A nanobody at this site on a Zn-dependent protease from Verrucomicrobiaceae faces a chemically mixed surface. Much of it is loop, with glycines and hydrophobic side chains lying near charges of both signs, and any polar group that a binder covers must give up some of its water.

Target sequence: MLFLSVIAMTAPLSAVEPTVAIQPFGKMPGVQVEKVKAGILALYAVKVEVLPAKPLPKEAYYEPRERYKADKLLDFLDRETNTGFTKVIGLTTQDISTRKGEIADWGIFGLGQLGGRACVVSTHRLHAGKASEPVFQSRLAKVSIHELGHTFGLDHCPNAGCFMNDGAGKIATVDAESDRPCPDCAARLPLAHK

Starting nanobody: ELQLVESGGGLVQAGGSLTVSCAASGFPLIFFGMGWSRQAPGKERELVAGIMISGGTTYADTVKGRFTISRDNAKNTLYLQMNSLKPEDTAMYYCARGYYLPDGGRKADYWGQGTQVTVSG

Predicted structure:
Amino acid sequence: MLFLSVIAMTAPLSAVEPTVAIQPFGKMPGVQVEKVKAGILALYAVKVEVLPAKPLPKEAYYEPRERYKADKLLDFLDRETNTGFTKVIGLTTQDISTRKGEIADWGIFGLGQLGGRACVVSTHRLHAGKASEPVFQSRLAKVSIHELGHTFGLDHCPNAGCFMNDGAGKIATVDAESDRPCPDCAARLPLAHK
Amino acid sequence: ELQLVESGGGLVQAGGSLTVSCAASGFPLIFFGMGWSRQAPGKERELVAGIMISGGTTYADTVKGRFTISRDNAKNTLYLQMNSLKPEDTAMYYCARGYYLPDGGRKADYWGQGTQVTVSG
Repeated sequence: MLFLSVIAMTAPLSAVEPTVAIQPFGKMPGVQVEKVKAGILALYAVKVEVLPAKPLPKEAYYEPRERYKADKLLDFLDRETNTGFTKVIGLTTQDISTRKGEIADWGIFGLGQLGGRACVVSTHRLHAGKASEPVFQSRLAKVSIHELGHTFGLDHCPNAGCFMNDGAGKIATVDAESDRPCPDCAARLPLAHK
Repeated sequence: ELQLVESGGGLVQAGGSLTVSCAASGFPLIFFGMGWSRQAPGKERELVAGIMISGGTTYADTVKGRFTISRDNAKNTLYLQMNSLKPEDTAMYYCARGYYLPDGGRKADYWGQGTQVTVSG
């Protein structure tokens, strides 16, 4: 039963199934880590391994706003994650930020290297609007698969409702988007199902 | 461990053609952005060609129409076909793995050691 479905959906024999590391930072609730893992496996044809938690690197800390620079977290993940993993997604409960135009420090949900190796997601801003646990977990899964999508080469998509829509930092956009790609994005991803 | 090993460089007459190759090991190159950069003596390294995960390609204006980047996923190898070569194409050619930053800048996170291309005439 499971062996027959794998044969029908496998990539060419020369292709290696991508492996994704989940790198928790600090105290990440296990249920949140498992929600991210499940979201990735539901969408992508990848192997996933949850790594032992690491402390957030001090060099990424931005004292004036008491949050972490996401760009430095990406550098850390790329450098410190075993090279055998194709991609890595970092997870933190702490607030994260990046430069946005002339604004040196702008709060974000996540950040991903376009066509690169690393992405990072923060739960800090996903609690917005007194989110219920199901809403919060839905947000977490959506942002996580979105940032991983960047690492597979997808930029933001203009098609309404696509999981790669640009949220522009707005939680309402995350809530409105689906957890599935539009047909154009689907054609460019290693998907578990078509 | 990651390796990018370029080969295929050499001496070629102006107007001639040459293919350089980059064998990648330690990672499947189909899941990363890849590119070729070159550095002539006394000059800064410049990107000449890139290939995205999607298969989309980019070229520097100075090589557009003459150079073609491609990959063979089964061999985990990147190629640069160089046609209509000019003396100003003389440079060390480097294979690189790279990605784009949110601000549109490109960053390479791993480089090969390079292969020399010399165009005479």

All structures and binding changes here are computed predictions, not experimental observations. Residues are numbered sequentially along each chain, without an antibody scheme. Mutations are always in the binder, and each mutant is compared with its parent, the best design up to that point.

## Mutant 1: R97M

R97M in the binder is expected to leave affinity about intact. Arg97, in CDR3, only grazes target Asp78 and Arg117, and methionine finds no lasting partner, so little direct contact is at stake. The parent keeps arginine.

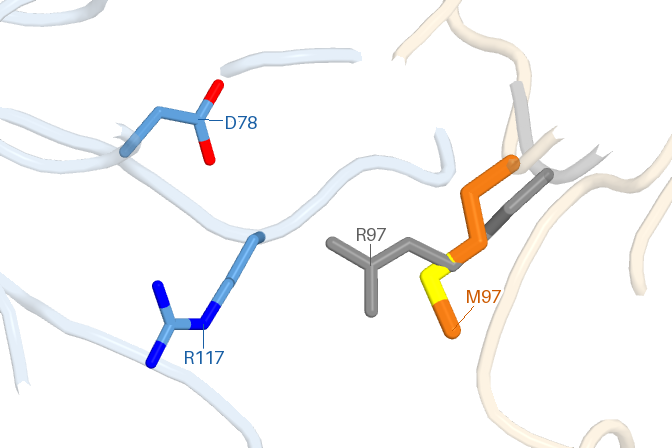
R97M is shown with the old side chain in gray, the new one in orange, and target Asp78 and Arg117 in blue. Throughout, dashed lines are the polar contacts of just the one model drawn; the text follows the consensus of the predictions, so the two can differ.

## Mutant 2: G33A

G33A, placed in the parent, shifts predicted binding favorably. This CDR1 residue keeps its backbone hydrogen bond to target Gly115, and its new methyl group rests against that glycine, probably filling a small gap. Binder Ile30 and Met52 also gain contact with target Leu13 and Leu114, respectively. This mutant becomes the parent.

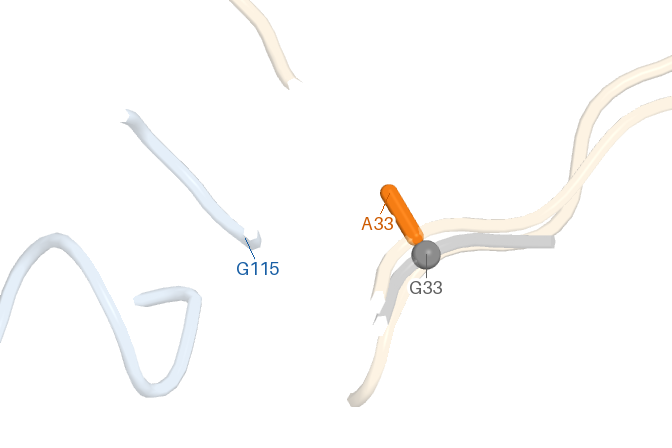
G33A is shown beside target Gly115.

## Mutant 3: F31Y, Y99K, D109K

The bottom line on F31Y, Y99K and D109K is far poorer predicted binding. In the parent, Phe31 of CDR1 lies against target Leu13, Pro18, Thr86 and Phe152. In CDR3, Tyr99 covers target Gln113 and Gly116, and Asp109 sits near target Asp78. The mutant cannot be placed reliably, so no single mutation can be blamed.

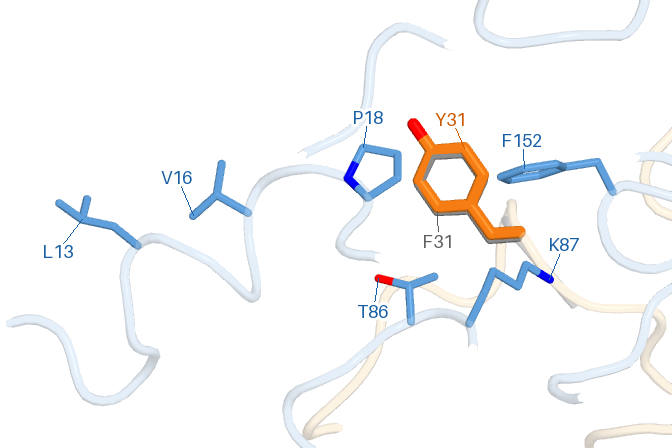
F31Y is shown with target residues including Leu13, Pro18 and Phe152.

## Mutant 4: A33V

The A33V variant is predicted to bind less tightly than the parent. Valine preserves alanine's hydrogen bond and packing with target Gly115, but binder Met52 loses target Leu114. A side chain that branches right beside the backbone may crowd its neighbors here. Alanine stays.

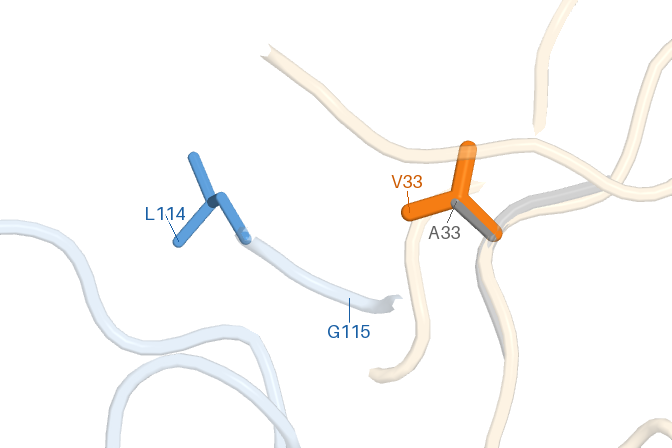
A33V is shown beside target Leu114 and Gly115.

## Mutant 5: Y99T

Y99T is expected to lower affinity sharply. Tyrosine lies against target Gln113 and Gly116, whereas the threonine mutant has no dependable bound model. Glycine leaves its backbone open to a flat ring, and threonine is probably too short to cover that surface.

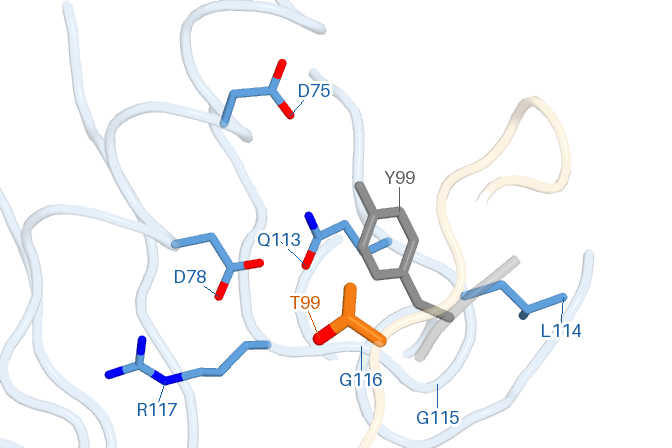
Y99T is shown with target residues including Gln113 and Gly116.

## Mutant 6: F31D, S54E, P102Y

Placed together in the parent, F31D, S54E and P102Y shift predicted binding very unfavorably. Binder Phe31 normally occupies a largely hydrophobic patch, Ser54 of CDR2 brushes target Arg188, and Pro102 of CDR3 meets target Leu111. Burying aspartate in that patch is plausibly costly, but the mutant's placement is uncertain and the three effects cannot be separated.

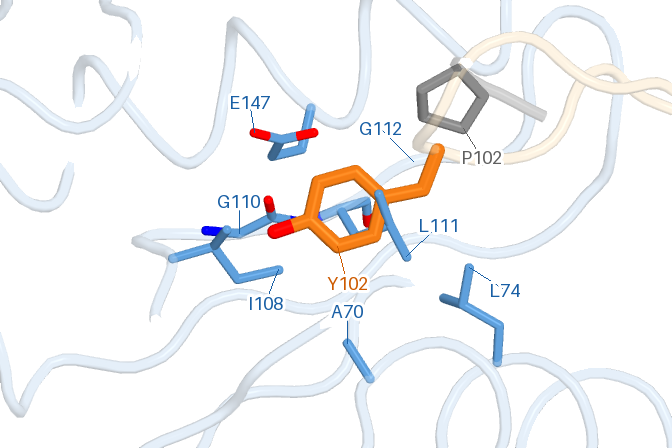
P102Y is laid onto the parent's pose, near target residues including Leu74, Leu111 and Glu147.

## Mutant 7: I30Y

For I30Y, the prediction comes down to poorer binding. Ile30, in CDR1, packs against target Leu13, while tyrosine only skims target Ser14, Ala15 and Val16. The ring seems to trade a useful aliphatic contact for glancing ones, and isoleucine is retained.

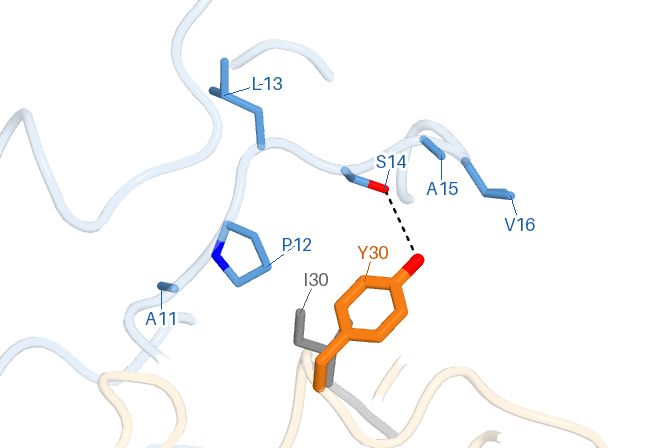
I30Y is shown along target residues Ala11 to Val16.

## Mutant 8: F31I

The F31I variant should, by prediction, bind less tightly than the parent. Isoleucine keeps the backbone hydrogen bond to target Lys87 and contact with target Pro18 and Phe152, but loses Leu13 and Thr86. The nanobody shifts: its residues 31 and 32 now press on target Lys87, its Ile30 leaves target Leu13, and its Met52 and Tyr100 stop packing against target Leu114. Hydrophobicity alone apparently cannot replace the ring's shape.

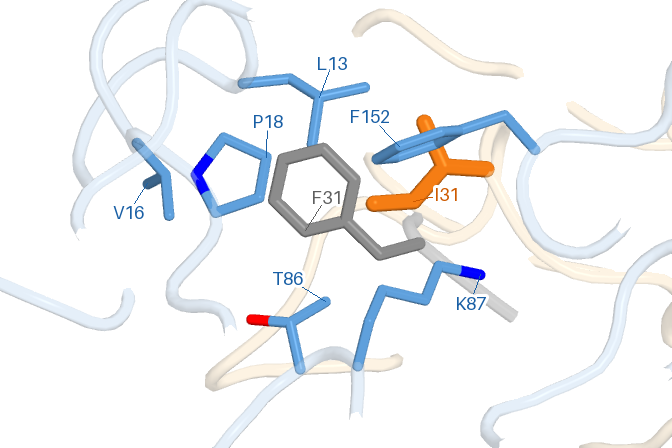
F31I is shown with target residues including Pro18, Lys87 and Phe152.

## Mutant 9: F32N, Y100W, D109K

F32N, Y100W and D109K together are expected to lower affinity greatly. The parent's Phe32, in CDR1, contacts target Thr86, Gly116 and Arg117, and its Tyr100, in CDR3, holds target Leu114 through packing and a backbone hydrogen bond. No trustworthy pose emerges for the mutant. Any benefit from reversing the charge near target Asp78 is outweighed.

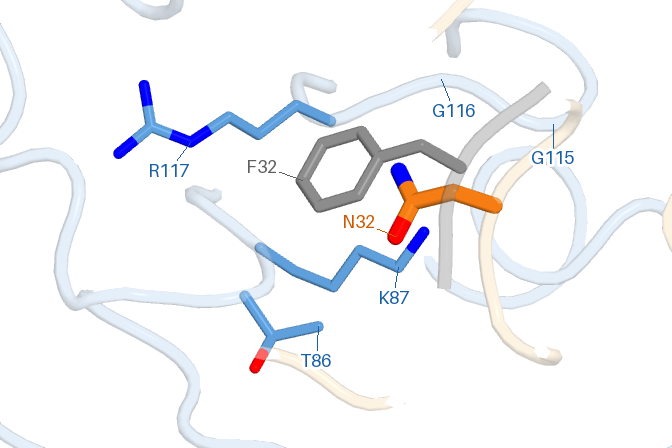
F32N is shown with target residues including Thr86, Gly116 and Arg117.

## Mutant 10: Y99Q

Putting Y99Q in the parent shifts computed binding strongly for the worse. Tyrosine's fit against target Gln113 and Gly116 gives way to a complex that cannot be modelled with confidence. Glutamine is longer than threonine and also hydrogen bonds, which suggests that reach and polarity do not replace an aromatic face.

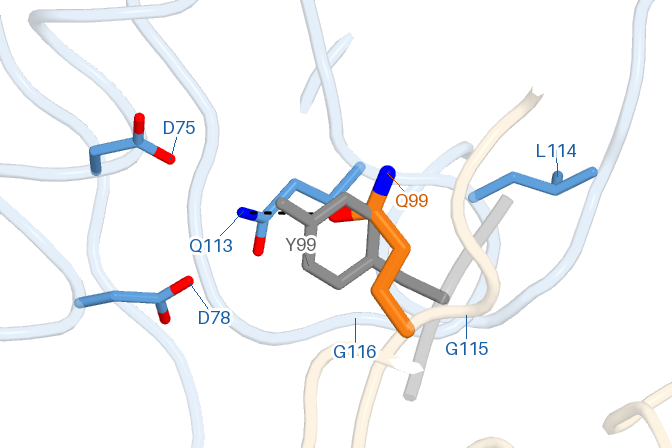
Y99Q is shown with target residues including Asp78, Gln113 and Gly116.

## Mutant 11: R97K

The verdict on R97K is far poorer predicted binding. Binder Arg97 sits near the like charge of target Arg117. Lysine makes no persistent contact, and binder Ile30 loses target Leu13. Since methionine is tolerated in the starting design, neither charge nor these contacts explain so large a drop.

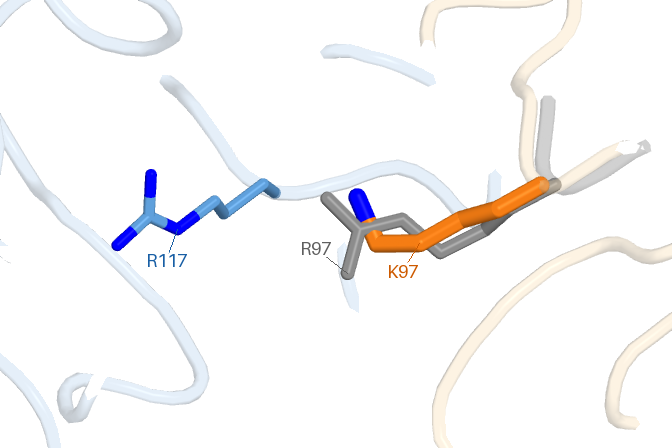
R97K is shown beside target Arg117.

## Mutant 12: S54F

The S54F variant is predicted to bind about as well as the parent. Serine scarcely reaches target Arg188, whereas phenylalanine lies against it. Aromatic rings often pair well with arginine, but this contact brings no clear gain, and serine stays.

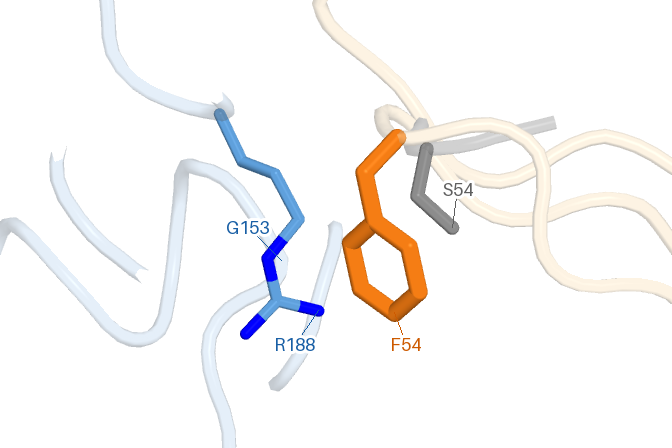
S54F is shown beside target Gly153 and Arg188.

## Mutant 13: I53P

I53P is expected to raise affinity for the target. Proline touches the same target residues as isoleucine: Gly115, Phe152 and Gly153. Next door, binder Ser54 gains a hydrogen bond to the backbone of target Gly153 and settles against target Arg188. Proline restricts backbone rotation and may hold CDR2 in a suitable shape. The mutation is carried forward.

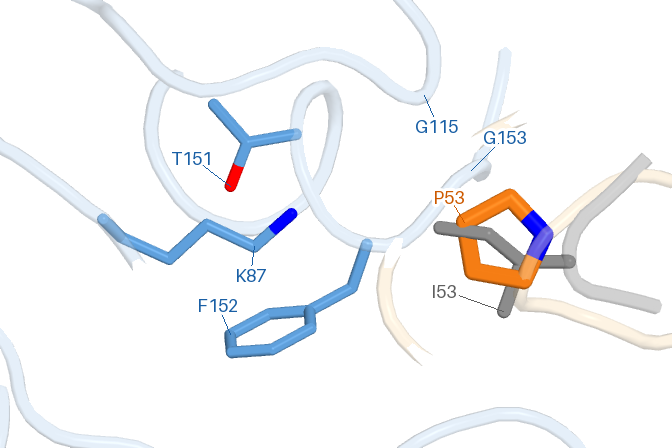
I53P is shown with target residues including Gly115, Phe152 and Gly153.

## Mutant 14: P53Q

P53Q, placed in the new parent, shifts predicted binding very unfavorably. Glutamine hydrogen bonds to the backbone of target Thr151 and still touches Phe152, but gives up Gly115 and Gly153. Binder Ser54 also loses its bond to target Gly153. The new polar contact appears a poor exchange for compact, nonpolar packing.

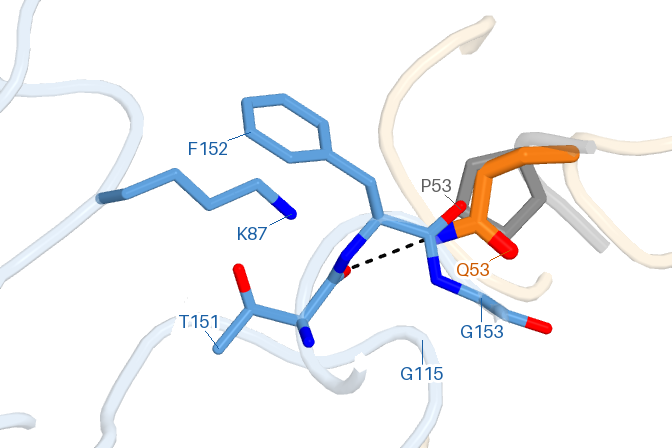
P53Q is shown with target residues including Thr151, Phe152 and Gly153.

## Mutant 15: F31V, Y99T, D109K

The bottom line on F31V, Y99T and D109K is much poorer computed binding. Binder Val31 holds target Lys87 and Phe152 but lacks phenylalanine's contacts with Pro18, Thr86 and Pro190. Binder Thr99 keeps target Gln113 without Gly116, and binder Tyr100 loses its backbone bond to target Leu114. Binder Lys109 meets target Asp78, replacing a like-charge pairing, without rescuing the mutant. Y99T is damaging alone and probably contributes.

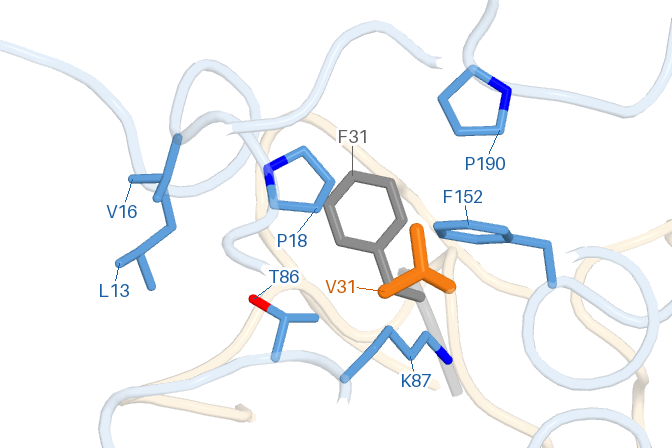
F31V is shown with target residues including Pro18, Phe152 and Pro190.

## Mutant 16: A33L, L101I, R106Y

The variant with A33L, L101I and R106Y is predicted to bind more tightly than the parent, and replaces it. Binder Leu33 preserves the bond and packing with target Gly115. In CDR3, Ile101 reaches target Gln113 where leucine has no stable contact, while neither arginine nor tyrosine at 106 engages the target steadily. Binder Ser54 and Asp103 gain hydrogen bonds to the backbones of target Phe152 and Gly101, respectively. The credit belongs to the set.

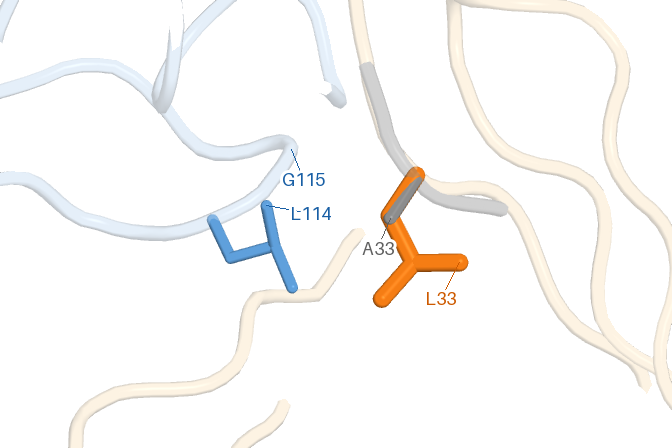
A33L is shown beside target Leu114 and Gly115.

## Mutant 17: S54A

S54A is expected to leave affinity essentially intact. Alanine loses serine's hydrogen bonds to target Phe152 and Gly153 but still touches Arg188, and binder Asp103 gains contact with target Arg99. Those bonds may do little more than repay the cost of shedding water. The parent is unchanged.

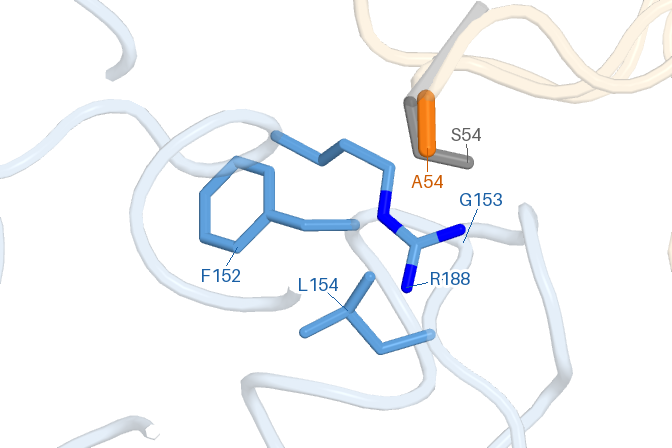
S54A is shown with target Phe152, Gly153, Leu154 and Arg188.

## Mutant 18: Y99I

Y99I, placed in the parent, shifts predicted binding far downward. Isoleucine retains target Gln113 but misses Gly116. Along CDR3, Pro102 leaves target Leu111 and Asp103 loses its bond to target Gly101. A salt bridge gained between binder Lys107 and target Asp75 does not compensate, and the wider losses suggest that tyrosine helps position the loop.

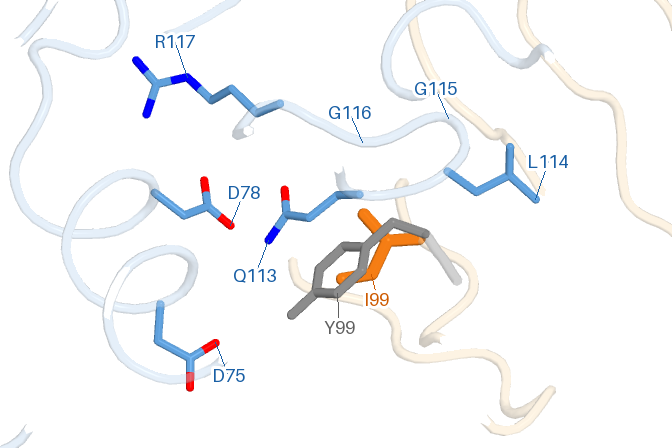
Y99I is shown with target residues including Asp75, Gln113 and Gly116.

## What the predictions favor

The best design is mutant 16, which carries G33L, I53P, L101I and R106Y relative to the start and is predicted to bind far better, with a confidently modelled interface.

Final sequence: ELQLVESGGGLVQAGGSLTVSCAASGFPLIFFLMGWSRQAPGKERELVAGIMPSGGTTYADTVKGRFTISRDNAKNTLYLQMNSLKPEDTAMYYCARGYYIPDGGYKADYWGQGTQVTVSG

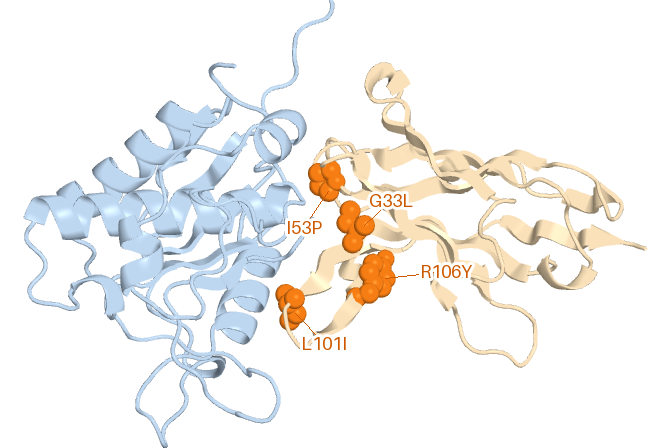
The whole final complex is shown with the target in pale blue, the binder in pale orange, and side chains that differ from the start as orange spheres.

The predictions favor a binder that fits closely against the target loops around Gly115 and Phe152. Aromatic rings at binder positions 31 and 99 appear to carry the interface: phenylalanine against target Pro18 and Phe152, and tyrosine across target Gln113 and Gly116. Backbone hydrogen bonds from binder residues 31, 33 and 100 accompany them. Binder Phe32, Tyr100 and Pro102 add packing, though none is tested alone.

Elsewhere in the binder, the predictions prefer proline at 53 and isoleucine over tyrosine at 30. Position 33 suits alanine, or leucine alongside Ile101 and Tyr106, while 54 accepts serine, alanine or phenylalanine. They disfavor nonaromatic replacements at 31 and 99, valine at 33, glutamine at 53 and lysine at 97. Charge reversal at 109 remains unresolved, since it appears only with other mutations. Giving up close packing for a new hydrogen bond or salt bridge is predicted to be a poor trade at this site.